The target is a DUF2536 domain-containing protein from Bacillales.

Target sequence: MKEFTVCYTFDHEIITEKMIKELDVNKEDVEQEVVEMMERNKYFIVKNDQGNYIINSYLVRFVRIINERILVK

Starting binder: GKAKGIEIYSFGGKFIHVFLEAEDYTYAFAIFPSKDPNAKVDFEKVEKLVREVAEEYIKEEKEIEEAVKKIVKELKEIGGIEIKVQKIN

Here is the predicted structure of the unmutated complex.
Amino acid sequence: MKEFTVCYTFDHEIITEKMIKELDVNKEDVEQEVVEMMERNKYFIVKNDQGNYIINSYLVRFVRIINERILVK
Amino acid sequence: GKAKGIEIYSFGGKFIHVFLEAEDYTYAFAIFPSKDPNAKVDFEKVEKLVREVAEEYIKEEKEIEEAVKKIVKELKEIGGIEIKVQKIN
Repeated sequence: MKEFTVCYTFDHEIITEKMIKELDVNKEDVEQEVVEMMERNKYFIVKNDQGNYIINSYLVRFVRIINERILVK
Repeated sequence: GKAKGIEIYSFGGKFIHVFLEAEDYTYAFAIFPSKDPNAKVDFEKVEKLVREVAEEYIKEEKEIEEAVKKIVKELKEIGGIEIKVQKIN
């Protein structure tokens, strides 16, 4: 499994989430998934260690995928 | 850990986001105008200062936490801006 950190950037803050994917998924695949999700959903939920956030897709200035980690078991 | 990289994004001439990167974690900054309607801030100067500090620490392989402290200190001395910093693991 891989872990990606997705970073949603707003004017005054950044909200992040972790996405767990199969090993054959790359960063560009995650970027496309996020683009398609935001195109389909005006509102979506991000859950992280700070809480649950309802995100308005139209207020996100940009998105970065900032980490890719291999999860070893 | 050591400072390894920096990415700076700006928009609207007054919103700056900085990602200062270590090997496996990142400090993210949101930098924007204070609520003071009379504040005048040169955001090109702000961006230049952040880049110069970060590049020095990256080149000299210094600790990322020290770069964060220096950036925050120098930005507070400019005045008229708000700064939020968070560590992203």

All structures here are computed, and the effects on binding are estimates that no experiment has tested.

## Phe11Ile + Lys84Arg

What happens when two binder strands change at once? Phe11 touches the target's Asp11, Arg61 and Phe62, while Lys84 hydrogen-bonds to the backbone of its His12. The model finds this mutant about as likely to bind as the start, which remains the current lead. Ile11 loses touch with Asp11, and Arg84 keeps the hydrogen bond while adding a salt bridge to the target's Glu13.

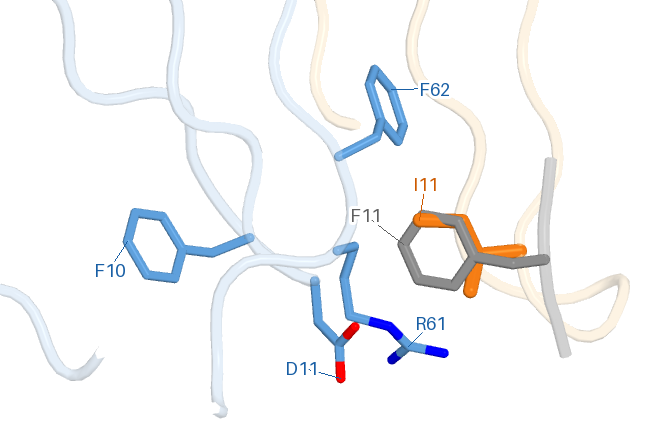
Phe11Ile near Asp11, Arg61 and Phe62, with the old side chain gray, the new one orange and target residues blue. Each close-up shows one of several predicted models, with close polar atoms joined by dashes; a bond that most other predictions lack is treated as absent in the text.

## Phe19Leu

Can leucine stand in for Phe19, which lies against the target's Cys7, Ile14, Phe62 and Arg64? By the model, the mutant is less likely to bind. Leu19 reaches only Arg64, suggesting that it takes a broad ring to cover this largely hydrophobic patch.

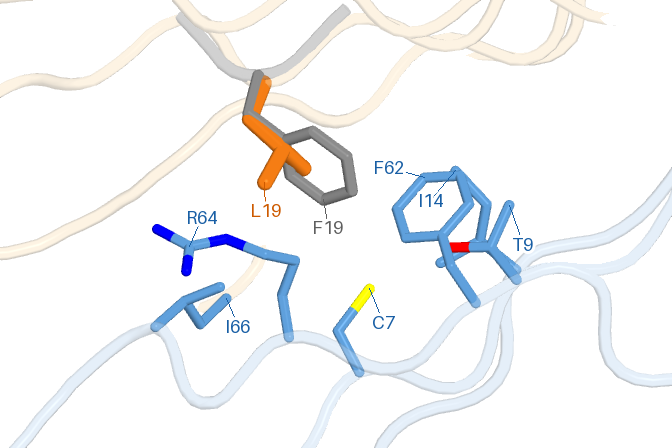
Phe19Leu with the target's Cys7, Ile14, Phe62 and Arg64.

## Phe32Thr

How does a small polar residue fare in place of Phe32, which rests on the target's His12? The predicted chance of binding falls. Thr32 touches Asp11 and His12, but the binder loses Lys84's hydrogen bond and Phe11's contact with Arg61. The cost may be spread across the interface.

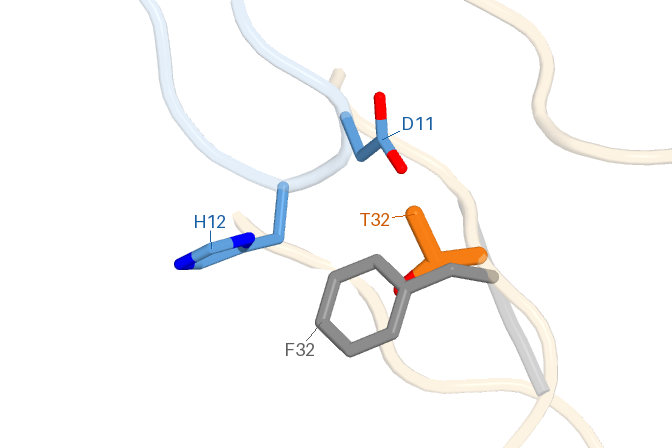
Phe32Thr beside the target's Asp11 and His12.

## Phe15Pro

What does proline do at Phe15, a second-strand residue touching the target's Asp11 and His12? The model sees little difference, and the current lead stands. Pro15 meets Asp11 and Arg61, while the target's Ile14 trades the binder's Phe19 for Ala28 and Ala30, perhaps an even exchange.

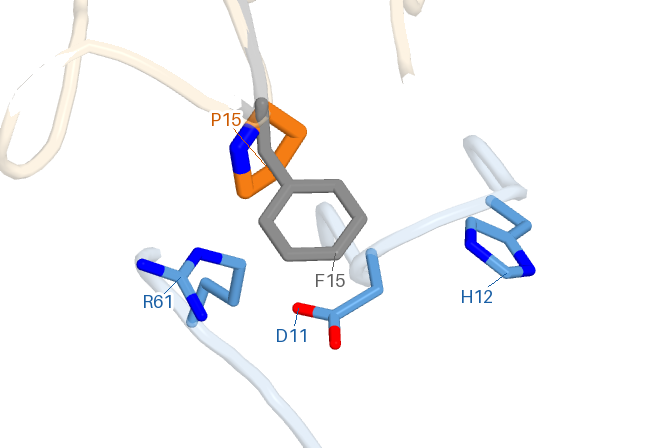
Phe15Pro with the target's Asp11, His12 and Arg61.

## Phe32Pro

And proline for Phe32, the ring against the target's His12? This mutant is about as likely to bind, by the model, and is set aside. Pro32 only grazes His12, and the binder's Tyr9, Lys84 and Asn89 lose hydrogen bonds. Its neighbors may compensate: Ile31's backbone bonds to His12, Pro33 leans on that residue, and Ala30 meets the target's Glu13.

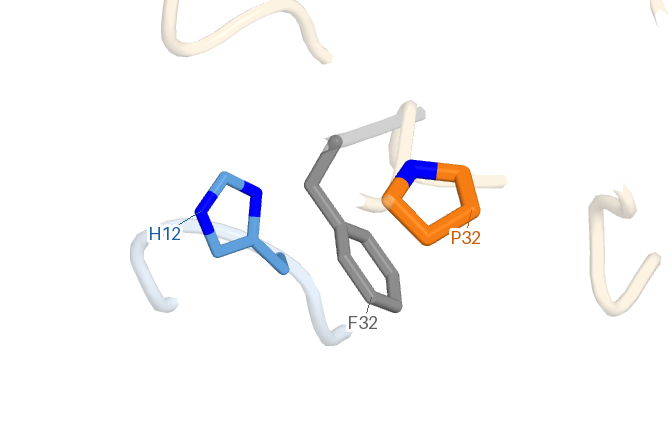
Phe32Pro near the target's His12, with the old binder laid onto the new pose.

## Lys84Phe

Could an aromatic ring replace Lys84 and its hydrogen bond to the target's His12 backbone? Binding becomes less likely in the model, which cannot place this binder with confidence. With no reliable contacts to read, one guess is that the site prefers a long, positive side chain.

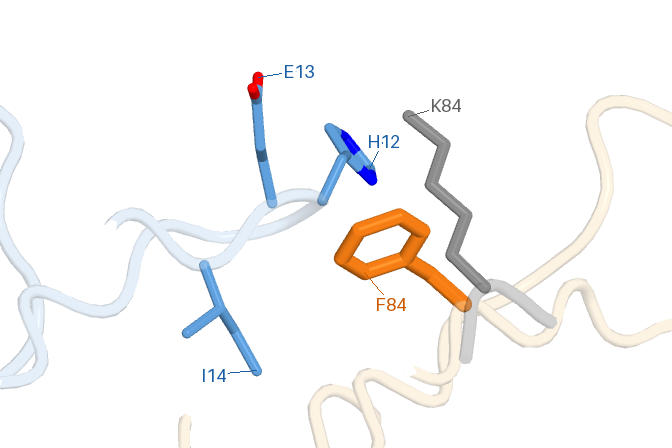
Lys84Phe with the target's His12, Glu13 and Ile14.

## Glu21Phe + Asp24Glu

What if two acidic residues change together? The binder's Glu21 forms a salt bridge with the target's Arg64, and Asp24, in a loop, makes a backbone hydrogen bond to Arg69. The model rates the mutant more likely to bind, making it the current lead. Phe21 settles against the target's Ile66, while Glu24 merely brushes Asn67 and Arg69. Hydrophobic contact may outweigh the lost polar bonds, though this pair alone cannot show which swap matters.

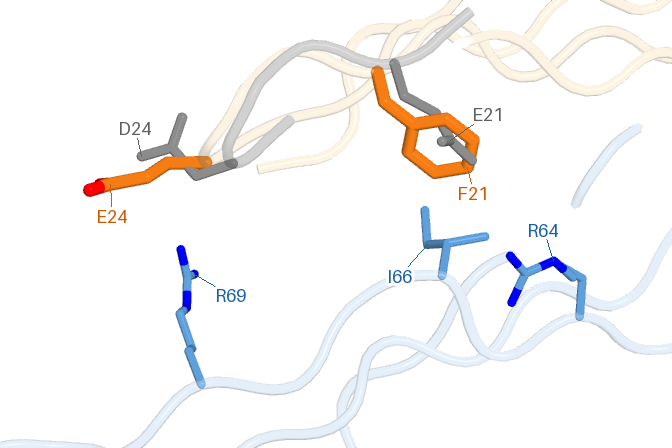
Glu21Phe + Asp24Glu with the target's Arg64, Ile66 and Arg69.

## Phe15Tyr

Does adding a hydroxyl matter at Phe15, next to the target's Asp11 and His12? The predicted odds of binding hardly move, so phenylalanine stays. Tyr15 keeps the same partners, as expected of so similar a ring.

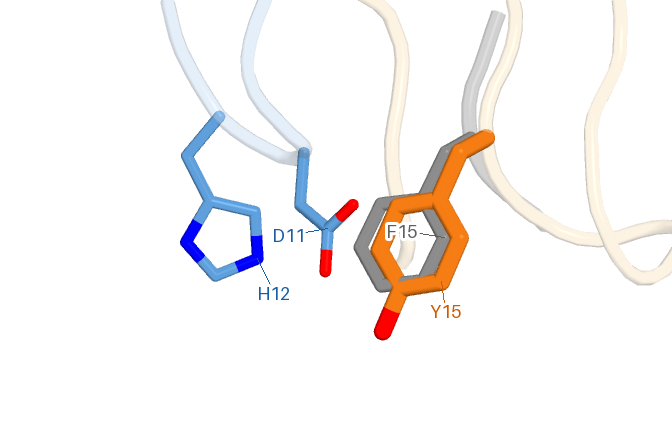
Phe15Tyr beside the target's Asp11 and His12.

## Glu24Asp

What comes of returning Glu24, only faintly touching the target's Asn67 and Arg69, to aspartate? By the model, binding is just about as likely, and the current lead keeps Glu24. Asp24 is equally detached, which points to Phe21 as the source of the earlier gain.

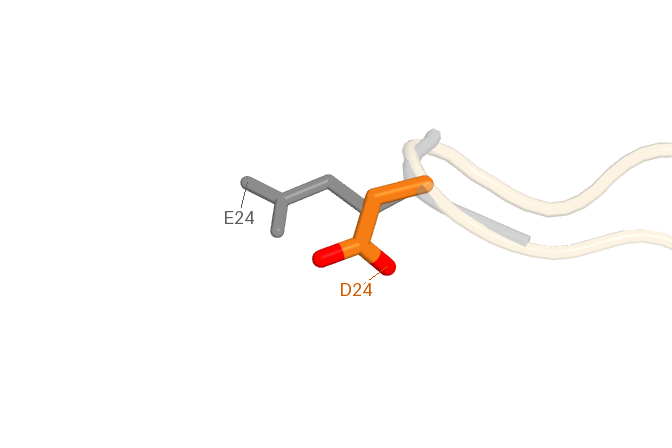
Glu24Asp, with no target residue close enough to draw.

## Phe15Lys

How about a positive charge at Phe15, which touches the target's Asp11 and His12? The mutant is far less likely to bind, according to the model. Lys15 forms a salt bridge with Asp11 but also sits near the target's positive Arg61, and the binder's His17 and Phe19 lose Ile14. Repulsion and the loss of a rigid ring may both contribute.

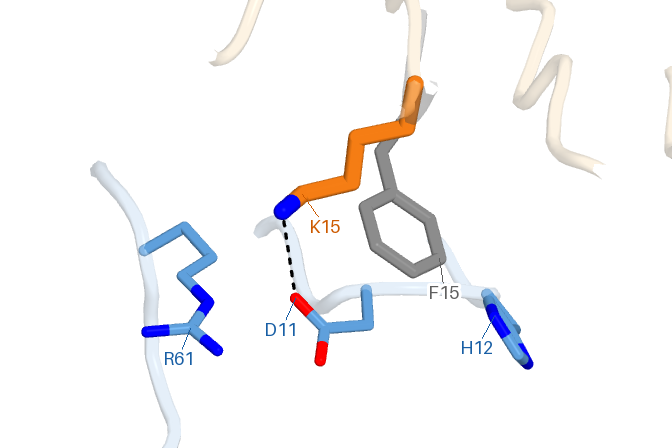
Lys15 replacing Phe15 near the target's Asp11, His12 and Arg61.

## His17Ala

What happens when the binder's His17 shrinks to alanine? It touches the target's Thr9, Phe10 and Ile14, and hydrogen-bonds to Phe10's backbone. The modeled chance of binding holds steady, leaving the current lead in place. Ala17 contacts Phe62, while the binder's Phe15 takes over Thr9 and Phe10, so histidine seems dispensable.

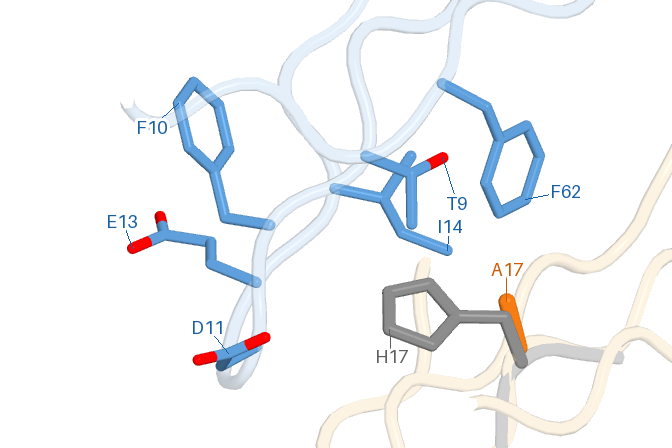
His17Ala with the target's Thr9, Phe10, Ile14 and Phe62.

## His17Ile

What about isoleucine for that same histidine, with its backbone bond and contacts to the target's Thr9, Phe10 and Ile14? The model makes this mutant far more likely to bind, and it becomes the current lead. Ile17 nestles against Ile14 and Phe62, while the binder's Phe15 shifts from His12 to Arg61. A branched hydrophobic side chain probably fills space that alanine leaves open, and suits these greasy neighbors better than histidine.

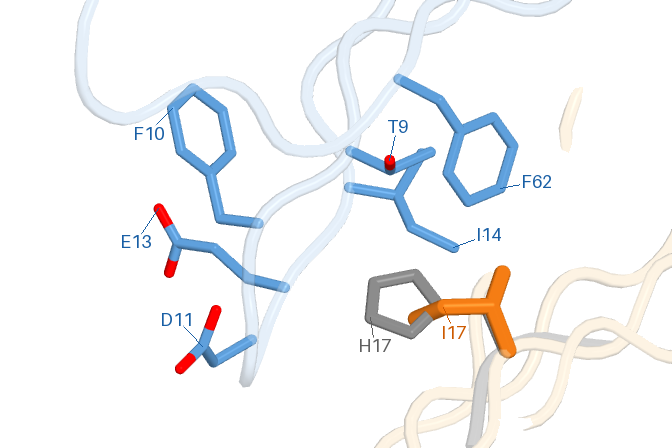
His17Ile with the target's Thr9, Phe10, Ile14 and Phe62.

## Ile88Gly

What does removing the side chain do at Ile88, which contacts the target's Thr16 and Ile66 from the fourth strand? Binding is predicted to be less likely. Gly88 makes a backbone hydrogen bond to Asn67, but the pose shifts and the binder's Phe19 loses Cys7 and Ile66. Isoleucine's bulk may help hold the binder in position.

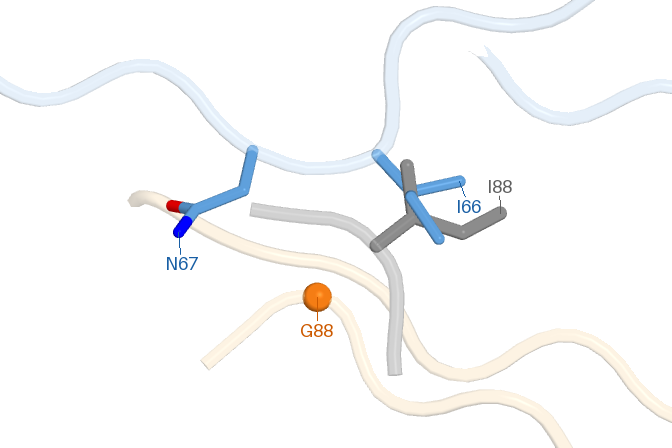
Ile88Gly near the target's Ile66 and Asn67, with the old binder laid onto the new pose.

## Glu7Gln

Can a neutral look-alike replace the binder's Glu7, now in a salt bridge with the target's Arg64? By the model, the mutant is much less likely to bind. Gln7 still hydrogen-bonds to Arg64, so the negative charge appears to be what counts, perhaps especially with Glu21 gone.

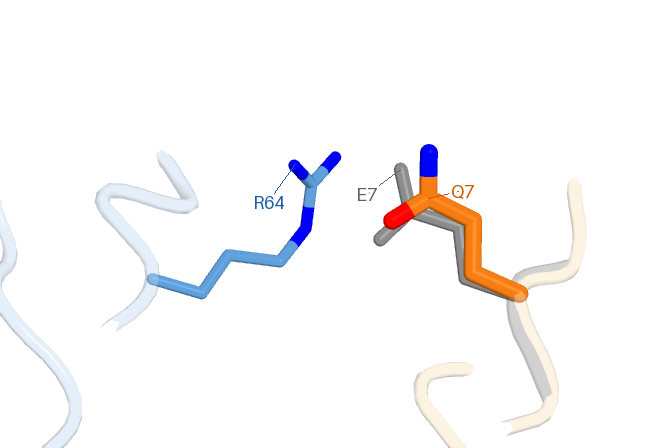
Glu7Gln beside the target's Arg64.

## Phe15Met

How does methionine compare with Phe15, now against the target's Asp11 and Arg61? The modeled likelihood of binding drops sharply. Met15 keeps both partners and adds Phe10, while the binder's Ala30 loses His12, so the contacts explain little. Since proline and tyrosine are tolerated in earlier leads and lysine is not, this position may favor rings over flexible chains.

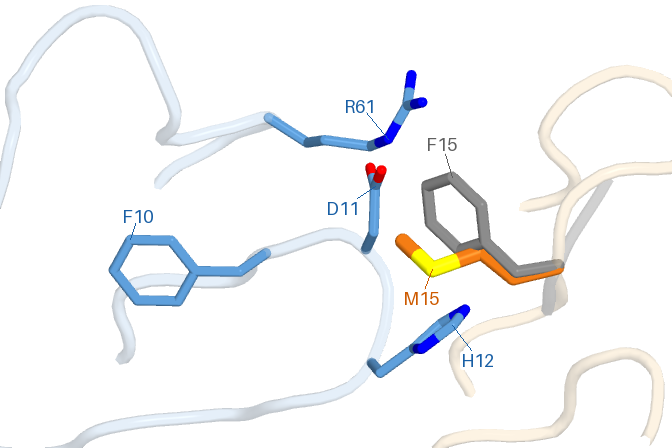
Phe15Met with the target's Phe10, Asp11 and Arg61.

## Ala30Asn

What does a larger, polar residue do at Ala30, whose third-strand methyl group touches the target's His12? This mutant is more likely to bind, by the model, and takes over as the current lead. Asn30 hydrogen-bonds to the backbone of the target's Phe10 and contacts His12, Glu13 and Ile14. Its amide plausibly satisfies a backbone group that isoleucine at position 17 cannot.

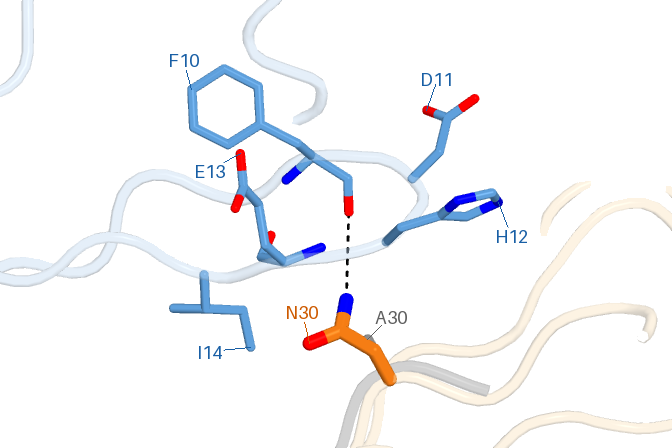
Ala30Asn with the target's Phe10, His12, Glu13 and Ile14.

## Ile88Phe

How does a ring fare in place of Ile88, against the target's Thr16 and Ile66? The model judges binding far less likely. Phe88 touches the same residues, so the contacts offer no explanation. Together with the glycine result, this hints at a need for isoleucine's size and shape.

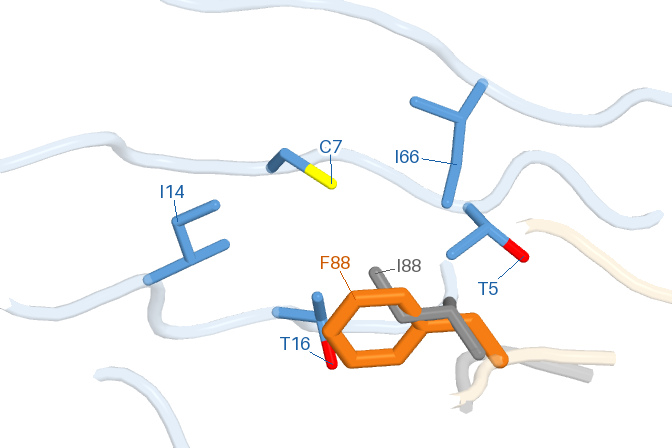
Phe88 replacing Ile88 near the target's Thr16 and Ile66.

## Phe11Tyr

What does a hydroxyl change at Phe11, which lies against the target's Arg61 and Phe62? Predicted binding is about as likely as before, and the swap is not kept. Tyr11 gains a hydrogen bond to the target's Asp11 but leaves Phe62, possibly canceling the benefit.

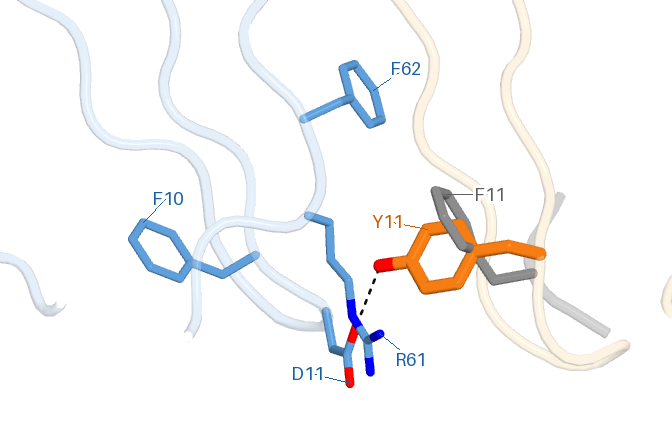
Phe11Tyr with the target's Asp11, Arg61 and Phe62.

## What this target wants

The best design carries His17Ile + Glu21Phe + Asp24Glu + Ala30Asn. By the model, it is far more likely to bind than the start, with a confidently predicted interface.

Final binder: GKAKGIEIYSFGGKFIIVFLFAEEYTYAFNIFPSKDPNAKVDFEKVEKLVREVAEEYIKEEKEIEEAVKKIVKELKEIGGIEIKVQKIN

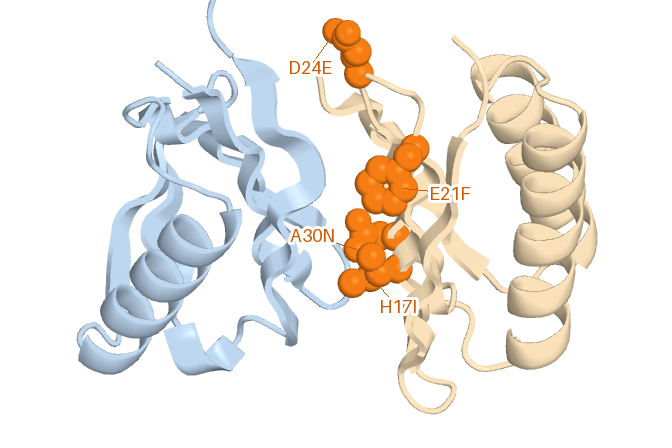
The final complex, with the target pale blue, the binder pale orange and side chains that differ from the start as orange spheres.

The predictions favor a hydrophobic row along the binder's second strand: Ile17, Phe19 and Phe21, covering the target's Cys7, Ile14, Phe62 and Ile66. Ile88 adds a medium-sized, branched side chain against Thr16 and Ile66. Around this core, they favor a negative charge at binder position 7 for the target's Arg64, asparagine at 30 for its Phe10 backbone, and a long, positive residue at 84 near His12. Position 15 does best with a ring, while 11 and 24 accept the alternatives tried.

The swaps to avoid, by these predictions, are neutralizing Glu7, putting lysine or methionine at 15, shrinking Phe19 to leucine, placing threonine at 32 or phenylalanine at 84, and replacing Ile88 with glycine or phenylalanine.